A minibinder for a Caulobacter MerR-type protein

The starting design is a 63-residue, three-helix minibinder that lays its second and third helices against an HTH MerR-type domain-containing protein from Caulobacter. Every structure and binding outcome here comes from computation, not experiment.

Target: MQAAALSKNNTAAPRFSLRSSELPIGVVAEQLGLTLRAIRHYEEMGLIACGRGPKNVRTLGQSARARLAAIADLKSLGLPISEIVDLLGEDGACPDRLKTRLRAQLEALDARRTAIAGYLSGL

Starting design: MDEFEEAFKENPLLGLLGRIAYRRVRELEELARRGRVSRRTLRRYRARLDFYIEALRDWRRSQ

Co-folded model of the target and the binder:
């Protein structure tokens, strides 16, 4: 069991209790660096499902939070949301499709790097 | 680490993204020690890793 290796700080290890909990959408937005508008947009697109807590506040369970983390990660790599929808869709547990798309993104980023370097060398 | 590798076989997307997030946090922790990355940035990526770990643990309980 390598769970201890994943919690390099002792203060982080107790957070992985066996109980799941819902978190308010605002807490999750702050933790992931997303806006509330973005998270609501992803719900409208069907990428995540929100629960409801006291005063009808949107909440996010563990599954929704992991999907949001995945969305944030893929966005940070430059993938447009429409492609993230395709990659994380209802049937989207295909690692080969993800790998293929990430290779294409790498090629696009390499092309952009080359173009920028060309501009820099012309200055 | 082994925990995400085990999940990769049965939940490949969660396992793959979790492994990437784990490695990224390890790298960001080192950069933060050198002052190259802000504590806010590190905290944000740790939160992403925590969400993957919680989801992995929840998935295992449902098996």
């Amino acid at each position: 069991m390598q769970a201890a290796a994943l919690s390099k700080n002792n203060t982080a290890a107790p957070r992985f209790s066996l109980r799941s909990s819902e978190l308010p959408i605002g807490v999750v937005a702050e933790q992931l660096g997303l806006t509330l508008r973005a998270i609501r947009h992803y719900e409208e697109m069907g990428l995540i499902a929100c629960g409801r807590g006291p005063k009808n506040v949107r909440t996010l369970g563990q599954s929704a939070r992991a999907r949001l983390a995945a969305i944030a990660d893929l966005k940070s790599l430059g993938l447009p949301i429409s492609e993230i929808v395709d990659l994380l869709g209802e049937d989207g547990a295909c690692p080969d499709r993800l790998k293929t798309r990430l290779r294409a993104q790498l090629e696009a980023l390499d092309a952009r790097r080359t173009a920028i370097a060309g501009y820099l060398s012309g200055l | 680490m082994d925990e995400f590798e085990e999940a990769f076989k049965e939940n490949p997307l969660l396992g793959l993204l979790g492994r990437i997030a784990y490695r990224r946090v390890r790298e960001l922790e080192e950069l933060a020690r050198r002052g190259r990355v802000s504590r806010r940035t590190l905290r944000r990526y740790r939160a992403r890793l925590d969400f993957y770990i919680e989801a992995l643990r929840d998935w295992r309980r449902s098996q």

On the binder's second helix, L13, L16 and L17 meet a hydrophobic patch formed by target A70, L88 and L98. On the third, F51 lies among target V28, Q31, L32, R65 and A69, and Y52 hydrogen-bonds to target D73 and the backbone of A69 and A70. Binder R24 and R48 form salt bridges with target D73, and binder E54 with target R65. All replacements are in the binder, and each design is made from, and compared with, the best design so far.

Is the target predicted to be bound less tightly after M1→A + L13→W + Y52→F? Yes, less tightly, and with no reliable pose. Phenylalanine lacks the hydroxyl that Y52 uses for hydrogen bonding, and tryptophan may be too bulky where L13 meets target L88. Either could be responsible, while M1 has no lasting contact to lose.

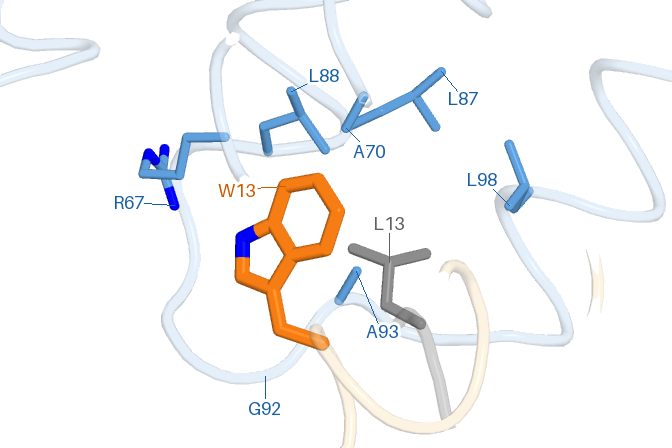
L13→W near target A70, L87, L88 and L98, with the old side chain gray, the new one orange and target residues blue. Only one of the repeated predictions is pictured each time, with dashes for its possible hydrogen bonds; the text follows the consensus of the predictions, so the two can differ.

Tighter or looser predicted binding after E3→D + Y45→G + D50→E? Looser, and the binder's placement is uncertain. E3 and Y45 only graze target A3 and S76, respectively, and D50 has no steady partner, so contacts explain little. Glycine may destabilise the third helix.

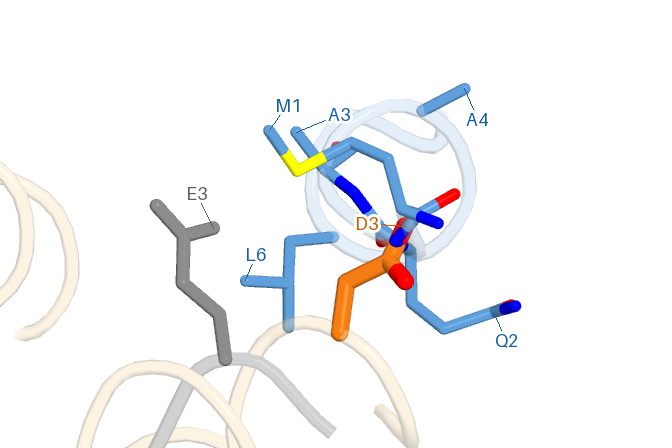
E3→D, overlaid on the earlier pose, near target Q2, A3 and A4.

What is the predicted effect of R48→N? Unfavourable: binding suffers, and no dependable pose emerges. Arginine lays its long chain along target L32, A69 and A72 and pairs its charge with D73. Short, neutral asparagine probably cannot do both jobs.

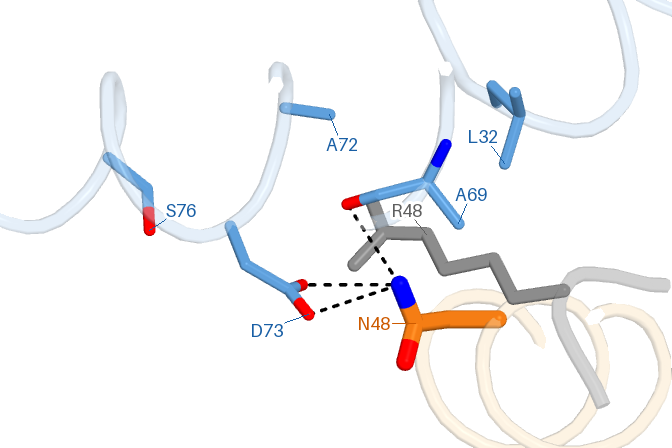
R48→N beside target L32, A69, A72 and D73.

Should we expect a weaker hold after F4→W + F51→W + E54→V? Yes, much weaker, with the pose in doubt. Tryptophan may overfill the pocket that F51 occupies by target V28 and L32, and valine cannot keep the salt bridge to target R65. F4 has no steady contact, and the individual effects cannot be separated.

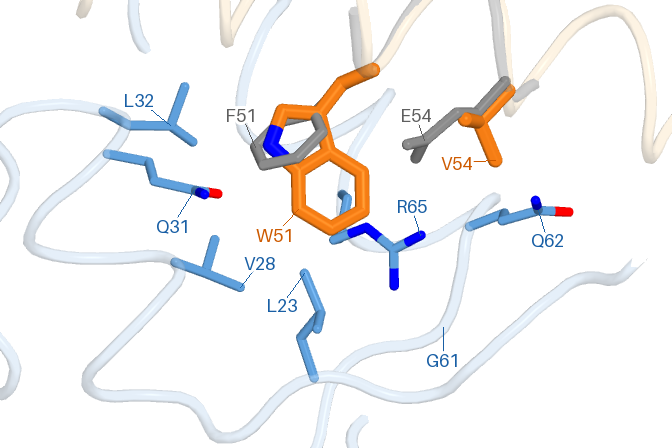
F51→W and E54→V, overlaid on the earlier pose, near target V28, L32, Q62 and R65.

Is modelled binding tighter or looser after Y22→H + R46→L + I53→L? Far looser, without a trustworthy pose. None of the original residues consistently touches the target, so contacts do not explain this. The replacements may disturb how the binder's own helices pack.

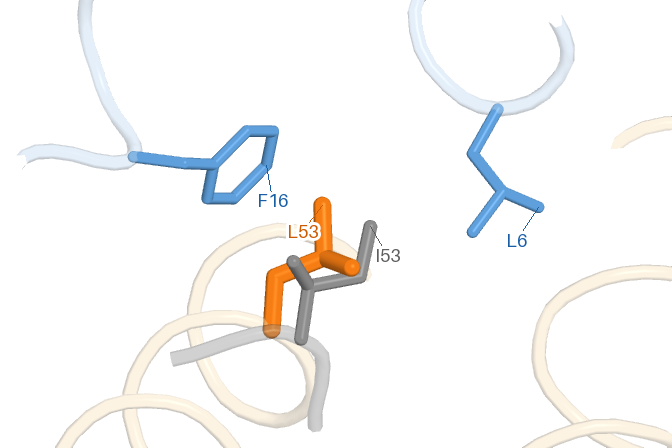
I53→L, overlaid on the earlier pose, near target L6 and F16.

How does D2→L + R48→Y + F51→W affect predicted binding? It suffers, and the pose is again unresolved. D2 only brushes target Q2, so the likelier causes are in the third helix: tyrosine has no positive charge for target D73, and tryptophan may crowd the neighbouring pocket.

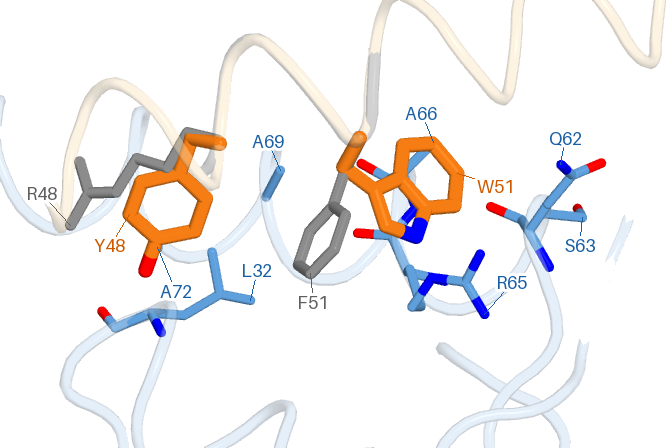
F51→W and R48→Y, overlaid on the earlier pose, near target L32, R65, A69 and A72.

Is the target predicted to be held less tightly after L16→F? No, more tightly. Leucine rests on target L98, whereas the broader ring also reaches P95 and K99, probably burying more nonpolar surface. Nearby, binder L13, L14 and L17 gain contact with target L87, A70 and L74, respectively, though binder E54 leaves target Q62. This becomes the best design so far.

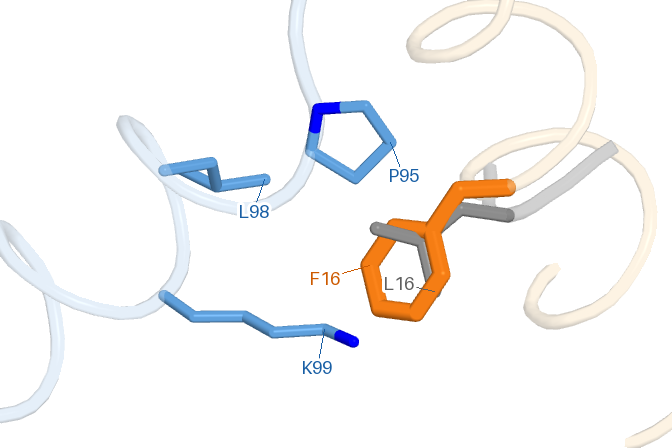
L16→F beside target P95, L98 and K99.

Tighter or looser in the model after L13→M + L17→F + D58→L? Tighter. F17 keeps leucine's contacts with target A70 and L74 and adds L88 and L98, apparently filling the hydrophobic patch more fully. M13 gives up packing on target L87 and L98 and only skims A93, while L58 meets target Q62 as aspartate did. Binder F16 also trades target P95 for L102. F17 is a plausible contributor but is not tested alone, and all three replacements are carried forward.

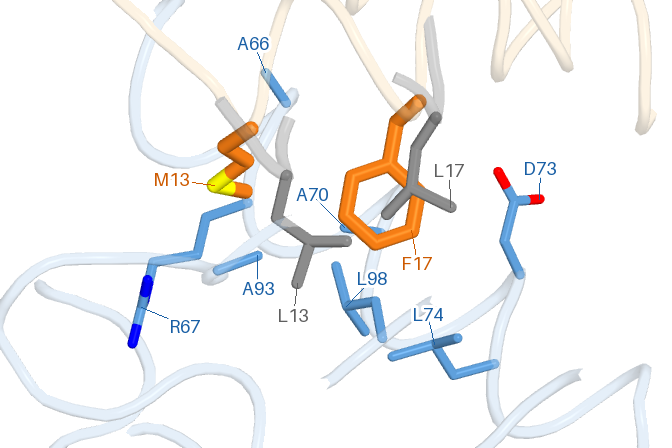
L13→M and L17→F near target A70, L74, A93 and L98.

What does F16→V + A47→K + F51→M do to predicted binding? It suffers greatly. Valine hardly reaches target L98 and loses L102, lysine all but loses alanine's contact with target Q31, and methionine keeps target Q31, L32 and R65 but misses V28 and A69. Packing thins on both helices at once, which may explain the size of the loss.

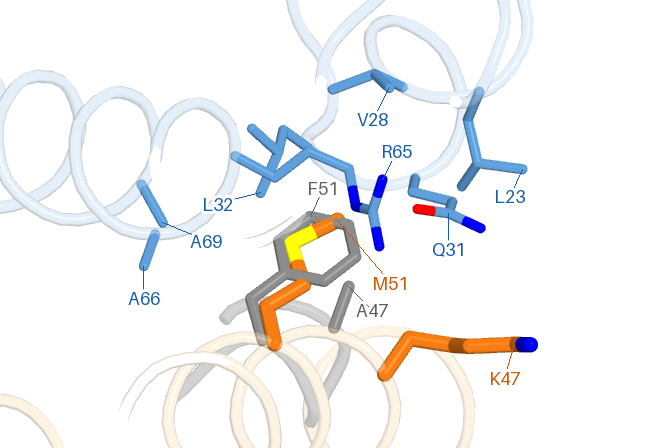
F51→M and A47→K near target V28, Q31, L32 and A69.

Will modelled binding weaken after F16→H + Y45→H + L58→A? Yes. H16 touches target P95 instead of L98 and L102, and its smaller, polar ring seems a poor match for those leucines. H45 loses tyrosine's light touch on target D73 and S76, while A58 still meets target Q62. Binder R24 also loses its salt bridge, so the cause may be shared.

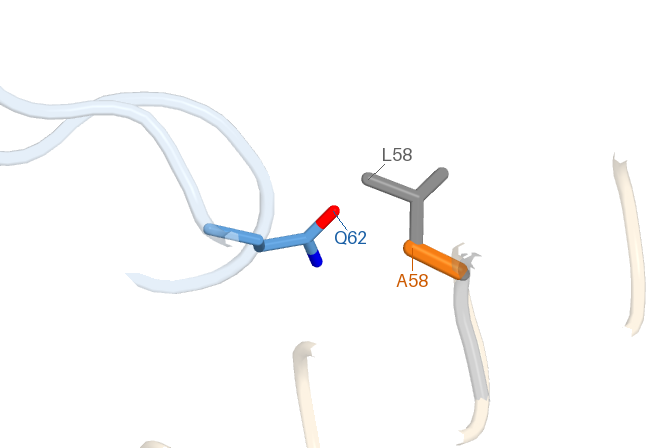
L58→A beside target Q62, with the old binder overlaid on the new pose.

Tighter or looser predicted binding after F16→Y + F17→K + R48→P? Much looser, and no pose can be trusted. Tyrosine adds a hydroxyl by target L98 and L102, lysine brings a charge to the patch around target L74 and L88, and proline removes the partner of target D73 and tends to break helices. Any of these could contribute.

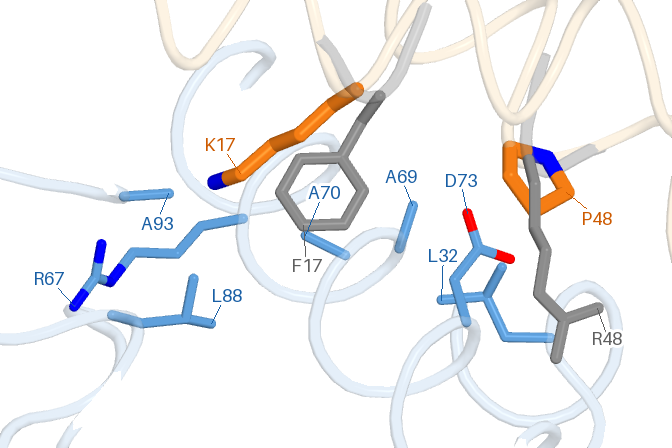
F17→K and R48→P, overlaid on the earlier pose, near target A69, A70, D73 and L88.

What is the predicted effect of I20→A + A21→S + R44→H? Favourable: binding improves. H44 lies against target L32 as well as G33, which arginine already touches. Positions 20 and 21 have no steady target contact before or after. The binder shifts, M13 gains target L98, and R48 adds a hydrogen bond to target S76, while R24 lets go of target D73. The gain may come from this reseating, and all three replacements are kept.

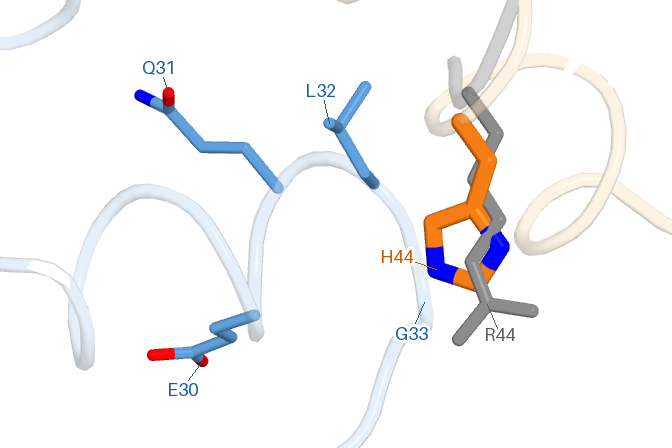
R44→H beside target Q31, L32 and G33.

Is a looser hold predicted after R48→V? Yes, far looser. Arginine's salt bridge to target D73, hydrogen bond to S76 and packing on A69 and A72 give way to glancing contacts. The binder moves, and M13 leaves target C94, P95 and L98 for R67. Binder R24 pairs with target D73 again, but apparently cannot stand in for R48.

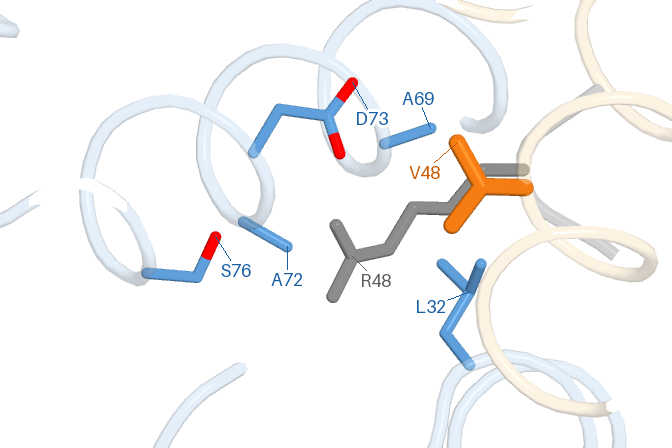
R48→V beside target A69, A72, D73 and S76.

Tighter or looser in the model after E54→D? Neither, really. The shorter acid loses the salt bridge to target R65 and only brushes target L18, R19 and Q62, suggesting that this bridge contributes little. The best design so far keeps E54.

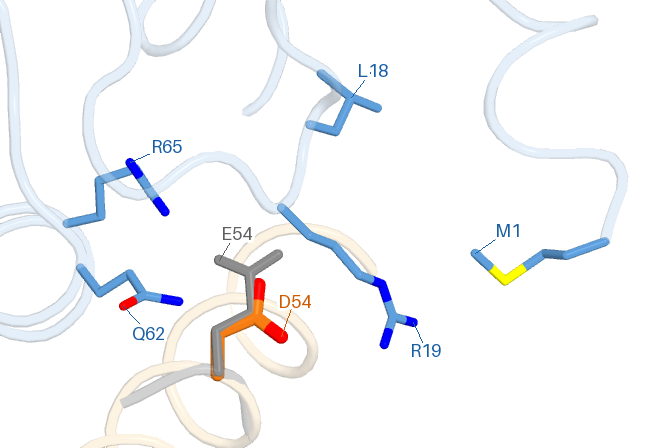
E54→D near target L18, R19, Q62 and R65.

How does R40→E affect predicted binding? It is essentially unaltered. Neither side chain on this part of the third helix makes steady contact with the target, which probably explains why reversing the charge is tolerated. The replacement is not kept.

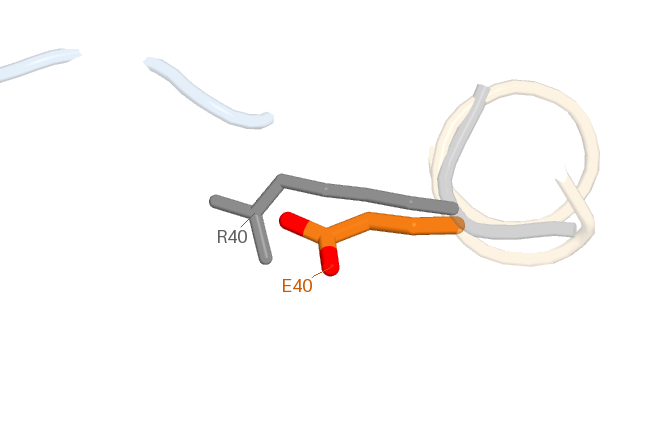
R40→E, with no target residue close enough to draw.

Is the target predicted to be bound less tightly after F8→E + E10→D + E54→D? No, about equally tightly. F8 touches target P95 in the starting design, but by now neither it nor E10 has a steady partner, and nor do their replacements. This time D54 keeps the bridge to target R65 and meets Q62, so aspartate fares similarly with or without that bridge. None of these is kept.

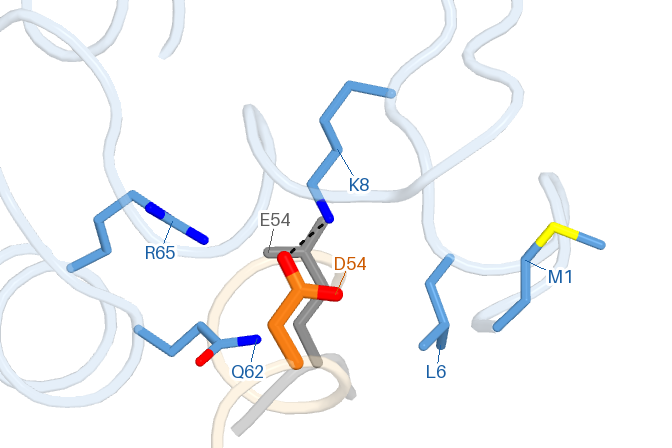
E54→D near target Q62 and R65.

Tighter or looser predicted binding after H44→K + R48→A + A55→D? Looser. K44 keeps target L32 but loses G33, and A48 cannot reach target D73 or S76 as arginine does. The binder shifts, and R24 regains target D73. D55, where alanine only skims target Q62 and A66, hydrogen-bonds to S63 and rests against A66. These gains seem insufficient to offset the losses.

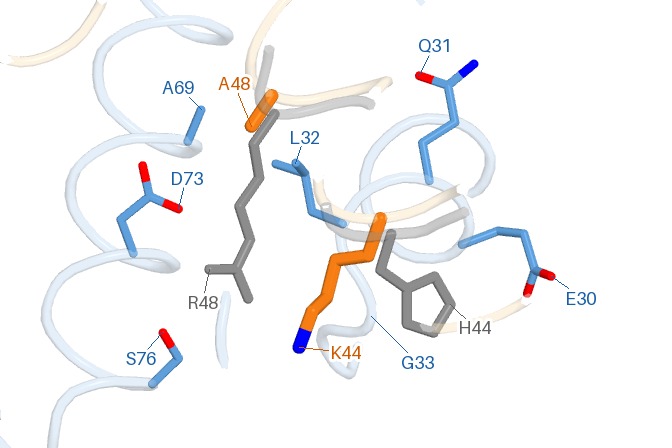
R48→A and H44→K near target L32, G33, D73 and S76.

The best design overall carries L13→M + L16→F + L17→F + I20→A + A21→S + R44→H + D58→L. It has a confidently modelled interface and is predicted to bind far better than the start.

Final design: MDEFEEAFKENPMLGFFGRASYRRVRELEELARRGRVSRRTLRHYRARLDFYIEALRLWRRSQ

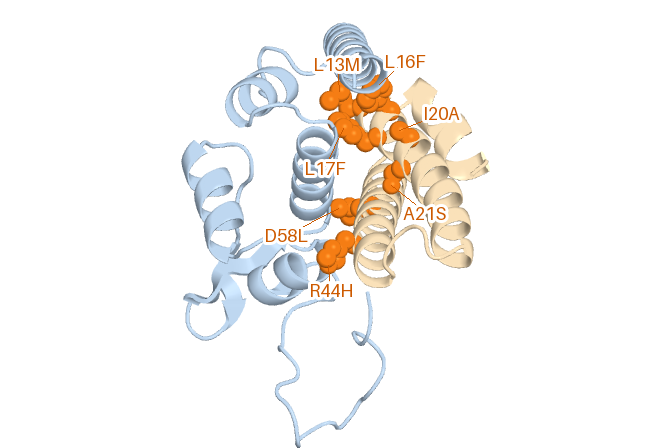
The final complex, with the target pale blue, the binder pale orange and side chains that differ from the start as orange spheres.

For this target, the predictions favour broad nonpolar side chains on the binder's second helix: F16 against target L98, K99 and L102, and F17 against target A70, L74, L88 and L98, with M13 alongside. Only F16 shows its benefit in isolation. On the third helix they favour long, positively charged R48 for target D73 and S76, and every design that replaces it fares worse. They also support keeping F51 in the pocket by target V28 and L32, Y52 with its hydrogen bonds, and H44 against target L32 and G33, though these are only changed in combination.

Binder position 40 tolerates a charge reversal, and position 54 accepts either acid. The predictions argue against smaller or more polar side chains at 16, a charge at 17, tryptophan or methionine at 51, and glycine or proline within the third helix, all on evidence from combined replacements. They also suggest care with Y22, R46 and I53, whose joint replacement is costly even though none steadily touches the target.